Designing a minibinder for a copper(I)-binding protein

The target is a copper(I)-binding protein, or possibly one domain of it, with this sequence: MKRTIHTLAALSLCVASLDAFAAPPAVSNCWVRLLPGNLPSGAYFDVTNPGSAAIEIESVDSDAFGMAMLHRTQRNGSTSTMEMVHTATVPANGTLKFAPGGYHVMLEQPKQPVAIGSTIALTFTFGDGEKTTAQCAVKSPATMVK

The site spans several strands and their neighbouring proline-rich loops, mixing nonpolar patches with polar and charged side chains.

The starting binder is a helical protein of 76 residues: QSESWEEFEKRQKKAFKEEVKKNGLSGYKEEIEGILDGESLHVMKFYIEKNNLEPKEGIQEFAKLLAKLLKKIVSQ

The two are predicted to dock like this:
Amino acid sequence: MKRTIHTLAALSLCVASLDAFAAPPAVSNCWVRLLPGNLPSGAYFDVTNPGSAAIEIESVDSDAFGMAMLHRTQRNGSTSTMEMVHTATVPANGTLKFAPGGYHVMLEQPKQPVAIGSTIALTFTFGDGEKTTAQCAVKSPATMVK
Amino acid sequence: QSESWEEFEKRQKKAFKEEVKKNGLSGYKEEIEGILDGESLHVMKFYIEKNNLEPKEGIQEFAKLLAKLLKKIVSQ
């Protein structure tokens, strides 16, 4: 009796491409609810993270406003509070919605008059140092949220 | 301690509605309701407190500013 020894096939090492080239987060549906004078205005948008890891929004800058700060509204019964947050987390393969009653960007100190119907730019800096710029429609505060 | 959110909300809404009436704009109920959104009112309270404004004067100033904005919105 002869036993035939079969050589096992070599392991196919598929070196997966380094996912370091994942697309940066995208910002869409950006709009500004403009309040008059020195009153801070609110910016709202969607941030979509196509990456496999959660990413932080660390800061926002504006071409039209001297200050842009991440904020969050929290409600507890008849009480409602607004607080500055240092970062906002966008889940892996997910979207974080900045909508009235939740997260928003507070815009202060207009550099020049801002008109309803104009467009302004917001630049987002993420925890990995990536930047994204969104064009945001400036709307009246009477704009109903859908 | 500062004014509660509910007390501020009542005072600011009252002051704004009075300015709206003075300007003959009371018929624009949807626009008025949109402007009185709770986030805008929080922003006003936060701004008054942050800048140490007198609440009565701040509330009146914002009521006039918002009434001017309403007038602009409805006249395009």

All structures and binding outcomes here are computed predictions, and none comes from an experiment.

1. Problem: Would Tyr47Arg with Ile73Thr bind any differently from the starting design? Solution: Yes, far more weakly, the prediction says. Binder Tyr47, in helix 3, originally rests against target Asn38 and Pro40, and Ile73, in helix 4, against target Pro141. The variant cannot be placed reliably. More polar side chains may suit these prolines poorly, though neither change is tested alone.

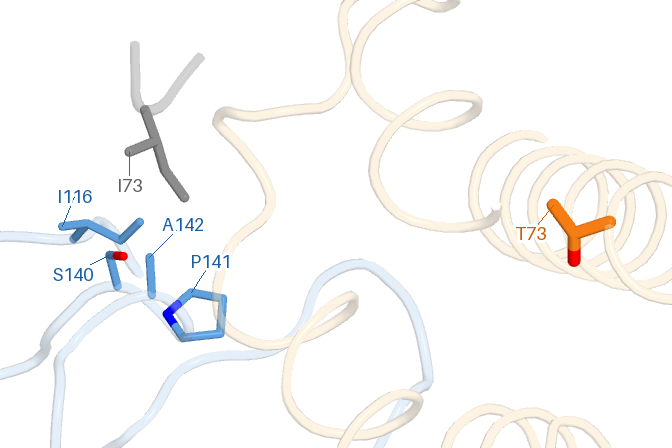
Ile73Thr overlaid on the earlier pose near target Ser140 and Pro141, with the old side chain gray, the new one orange and target residues blue. Only one of the repeated predictions is pictured each time, with dashes for its possible hydrogen bonds; the description keeps to bonds found in a majority of the models.

2. Problem: I only have budget for variants that improve binding. Does Tyr47His qualify? Solution: It doesn't; predicted binding is flat. The smaller ring keeps the contact with target Pro40 but lets go of Asn38, which suggests that touching Asn38 is dispensable. The start remains the running best.

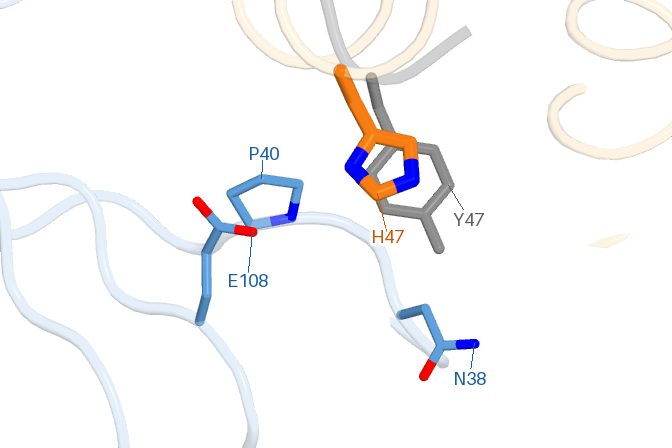
Tyr47His beside target Asn38, Pro40 and Glu108.

3. Problem: Is binding lost with Glu39Lys and Ile73Arg? Solution: Yes, predicted binding declines steeply. Binder Glu39, in helix 3, lies against target Pro100 and hydrogen bonds to the Gly101 backbone. No dependable pose emerges after the changes. Reversing that charge could break the bond, while arginine brings a charge to where Ile73 meets the target's nonpolar Pro141.

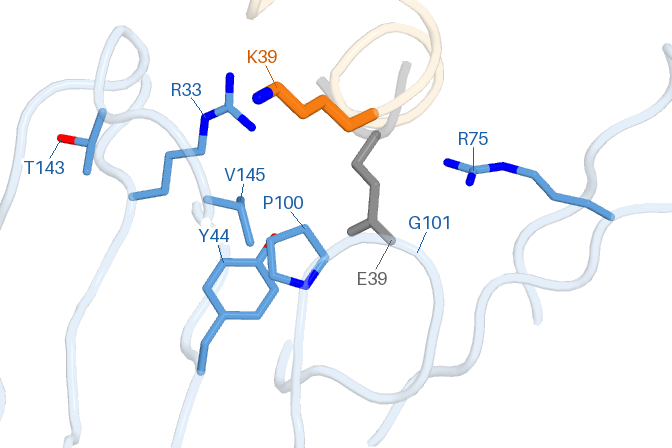
Glu39Lys overlaid on the earlier pose near target Arg33, Pro100 and Gly101.

4. Problem: Would Asp37Glu with Tyr47Asn bind differently from the running best? Solution: Yes, it is expected to bind more weakly. Binder Asp37, in a loop, only grazes target Arg33, and the variant's contacts are uncertain. The longer acid may fit poorly, or asparagine may lack the surface that a ring offers target Pro40.

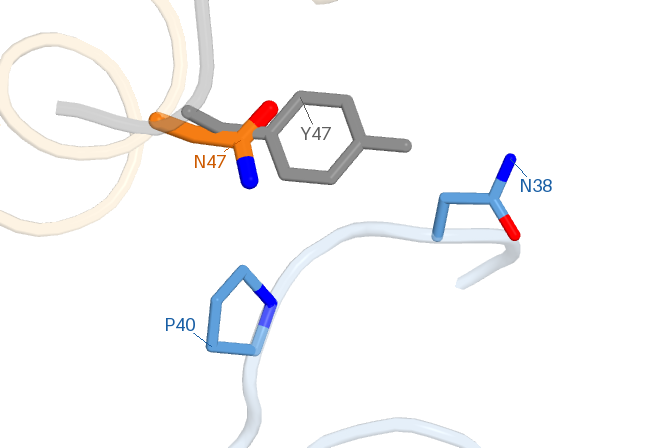
Tyr47Asn beside target Asn38 and Pro40.

5. Problem: Does Glu6Ile with Glu31Asp earn a place in my budget? Solution: It doesn't; modelled binding is about level. In binder helix 1, isoleucine touches target Ser78 just as glutamate does. In helix 2, the shorter Asp31 hardly reaches target Ala142, which Glu31 lies against. Neither glutamate appears essential.

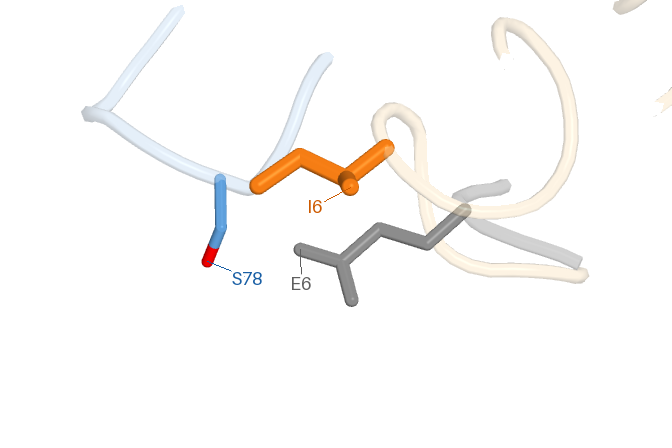
Glu6Ile beside target Ser78.

6. Problem: Is binding lost with Tyr47His and Lys50Tyr? Solution: Yes, computed binding declines. Lys50, in binder helix 3, forms a salt bridge with target Glu108 that neutral tyrosine cannot make, and the variant's placement is unclear. Since Tyr47His alone is tolerated, losing the charge pair is the likelier cause.

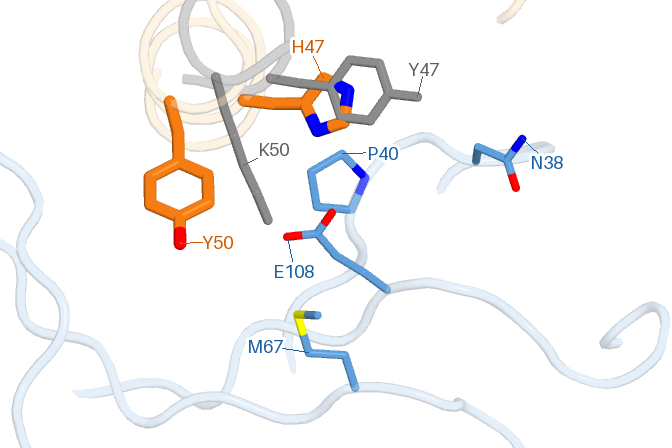
Tyr47His and Lys50Tyr near target Asn38, Pro40 and Glu108.

7. Problem: Would Gly34Tyr alter the binder's hold on the target? Solution: Yes, the predicted hold is weaker. Gly34, in binder helix 2, hydrogen bonds through its backbone to target Arg33. With tyrosine there is no trustworthy pose. Glycine has no side chain, so a bulky ring may prevent the close approach it allows.

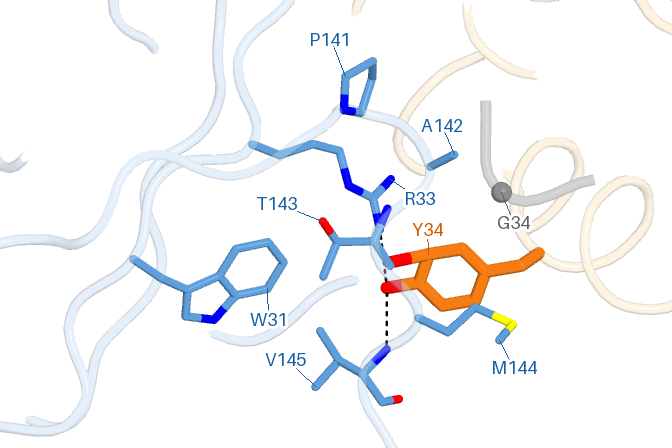
Gly34Tyr near target Trp31, Arg33 and Met144.

8. Problem: If only improvements count, does Gly34Gln with Ile35Gln qualify? Solution: It doesn't; predicted binding goes down. Ile35, in binder helix 2, covers target Pro141 and Ala142, and the new contacts cannot be assigned. Crowding at binder position 34 and a polar amide on this nonpolar patch are both plausible costs.

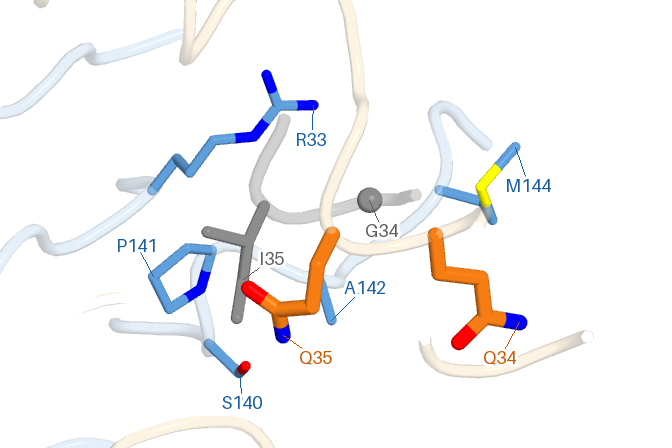
Gly34Gln and Ile35Gln near target Arg33, Pro141 and Ala142.

9. Problem: Is binding lost with Glu39Asp? Solution: No, it's preserved in the prediction. The shorter acid keeps the contact with target Pro100 and the bond to the Gly101 backbone, and now touches and hydrogen bonds to target Tyr44. These additions bring no clear benefit, so the start stays the running best.

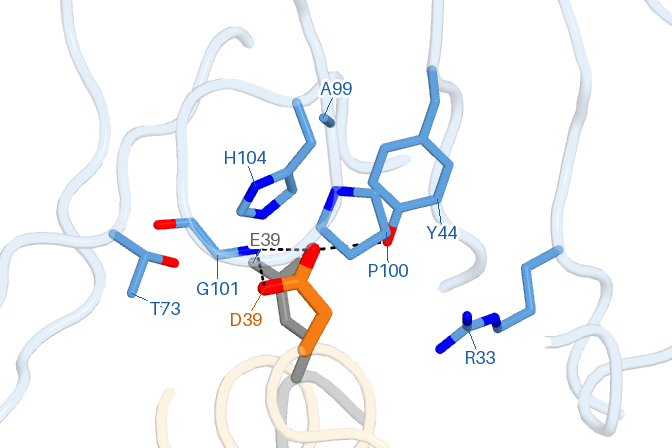
Glu39Asp among target Tyr44, Pro100 and Gly101.

10. Problem: Would Glu39Met with His42Phe bind any differently? Solution: Yes, far more weakly, as modelled. His42, in binder helix 3, hydrogen bonds to target Ser80 and nestles against Ser80 and Met82. The variant finds no convincing position. Both changes replace hydrogen-bonding side chains with greasy ones, so either could be responsible.

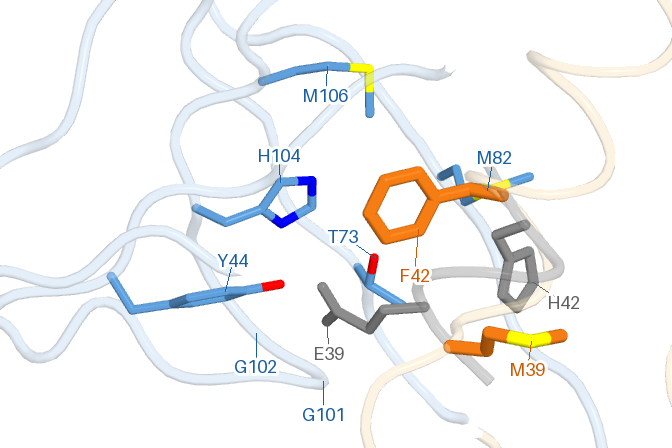
His42Phe and Glu39Met near target Tyr44, Met82 and Gly101.

11. Problem: Does Leu69Ala qualify for my budget? Solution: It qualifies; predicted binding goes up. In binder helix 4, Leu69 touches target Pro36 and Pro141, whereas alanine touches only Pro36. Elsewhere, binder Glu33 gains contact with target Met144. A smaller side chain may let the binder settle more comfortably against these loops. This variant becomes the running best.

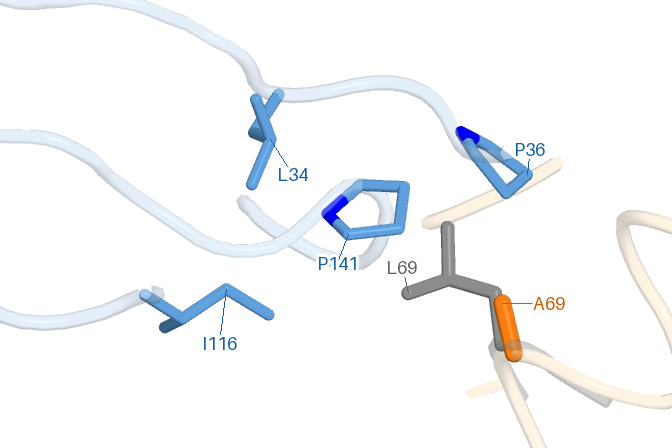
Leu69Ala beside target Pro36 and Pro141.

12. Problem: Is binding lost with Glu39Asp and Val43Ser? Solution: No, the prediction shows a gain. Binder Asp39 keeps the glutamate's contacts and adds hydrogen bonds to target Tyr44 and Thr73. Along helix 3, Val43 touches target Leu35, Pro40, Met82 and Met106, while serine retains Pro40 and Met106. Binder Leu65 and Leu66 now reach target Leu39, and binder Ile73 leaves target Ser140. Glu39Asp alone makes little difference in the starting design, so the smaller serine, or the combination, probably helps. Both changes carry forward.

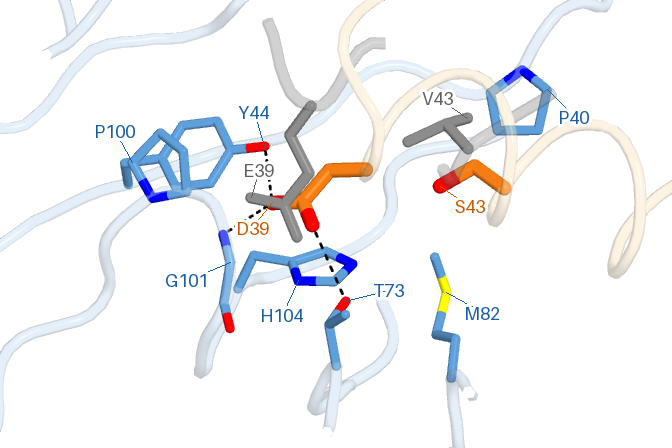
Glu39Asp and Val43Ser near target Pro40, Tyr44 and Thr73.

13. Problem: Would Ala69Arg bind differently from the running best? Solution: Yes, it is predicted to bind far more weakly. Alanine sits against target Pro36, while arginine yields no reliable pose. A long, charged side chain probably fits badly here, consistent with alanine outperforming leucine.

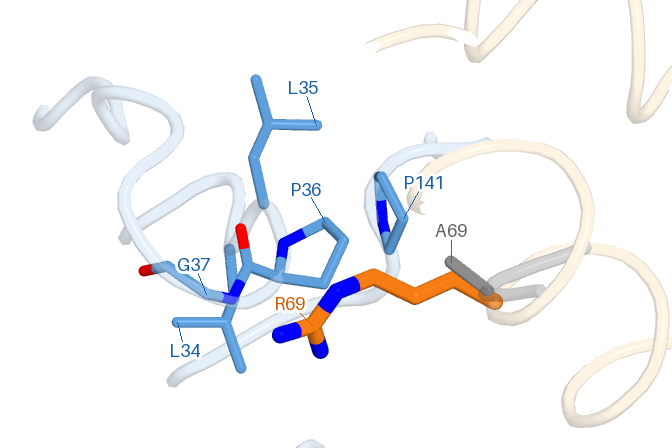
Ala69Arg overlaid on the earlier pose near target Pro36 and Pro141.

14. Problem: Is Ile35Leu with Phe46Gly worth my budget? Solution: It isn't; computed binding drops sharply. Binder Leu35 still covers target Pro141 and Ala142, but removing the Phe46 ring from helix 3 forfeits contact with target His71 and Met106. Binder Glu33 also loses target Met144, and binder Leu65 and Leu66 lose target Leu39. Glycine may leave a cavity and loosen the helix, though its effect is not isolated.

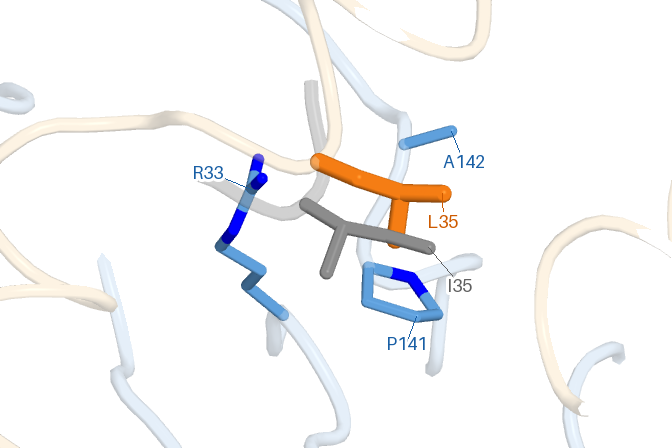
Ile35Leu beside target Arg33, Pro141 and Ala142.

15. Problem: Is binding lost with Gly38Leu and Phe62Ile? Solution: No, there is a large predicted gain. In binder helix 3, Gly38 makes no lasting contact, whereas leucine reaches target Thr73 and Arg75. In helix 4, Ile62 keeps phenylalanine's contact with target Leu39. Binder Trp5 and Asp39 gain target Thr79 and His104 respectively, and binder Glu9 forms a salt bridge with Arg75. Meanwhile, binder Phe46, Tyr47 and Leu66 release target His71, Pro40 and Leu39 respectively. Fuller coverage of the strands may explain the gain, but credit belongs to the pair, and both carry forward.

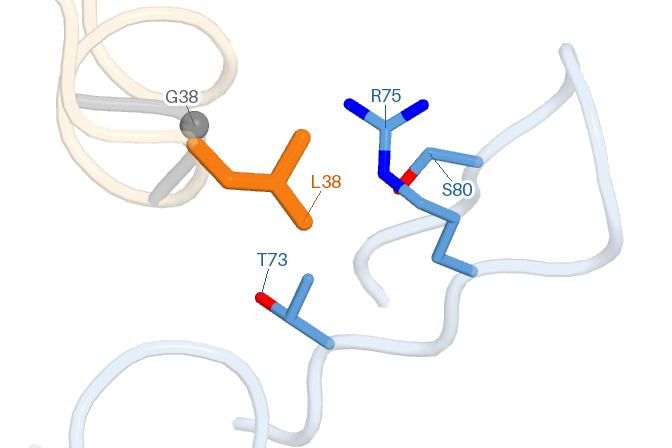
Gly38Leu beside target Thr73, Arg75 and Ser80.

16. Problem: Would Ile35Arg with Ala69Thr bind any differently? Solution: Yes, more weakly in the prediction. Binder Arg35 keeps target Pro141 but loses Ala142, while binder Thr69 still meets target Pro36. Binder Glu31 gains a hydrogen bond to target Ser140, but binder Glu33, Asp39 and Ile73 lose target Met144, His104 and Ser140 respectively. Larger, more polar side chains may disturb the fit against the prolines. Neither change is kept.

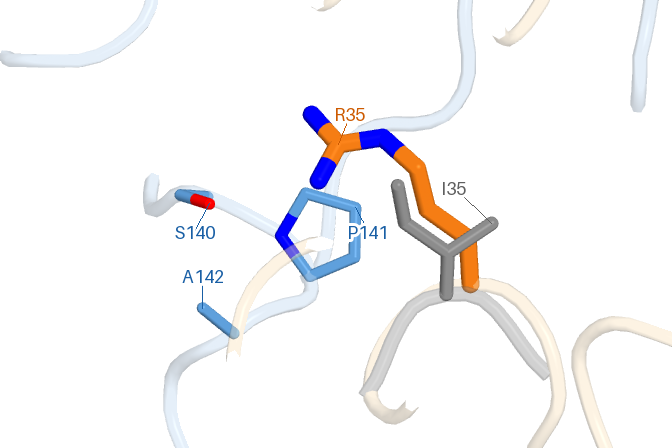
Ile35Arg beside target Ser140, Pro141 and Ala142.

The best design overall is variant 15, which carries Gly38Leu, Glu39Asp, Val43Ser, Phe62Ile and Leu69Ala. Its interface is modelled with confidence, and its predicted binding is far better than the start's. Its sequence is: QSESWEEFEKRQKKAFKEEVKKNGLSGYKEEIEGILDLDSLHSMKFYIEKNNLEPKEGIQEIAKLLAKALKKIVSQ

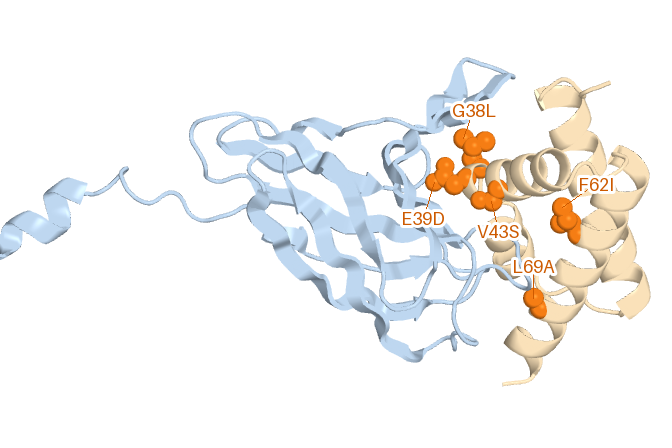
The whole final complex, with the target pale blue, the binder pale orange and side chains that differ from the start as orange spheres.

So what does this target want? Along binder helix 3, the predictions favor leucine at 38 against target Thr73 and Arg75, an acid at 39 bonding to the target's Gly101 backbone, and histidine at 42 bonding to target Ser80. They also favor a small serine at 43 beside target Pro40, phenylalanine at 46 over target Met106, a ring at 47, and lysine at 50 opposite target Glu108.

On the binder's other helices, they favor glycine at 34, nonpolar side chains at 35 and 73 around target Pro141, isoleucine at 62 against target Leu39, and alanine at 69 against target Pro36. Many of these preferences rest on paired changes, with the cleanest evidence at binder positions 34 and 69.

The predictions argue against bulk at those two positions and, less certainly, against polar replacements at 35 or 73, stripping the rings from 46 or 47, and giving up the polar interactions at 39, 42 or 50.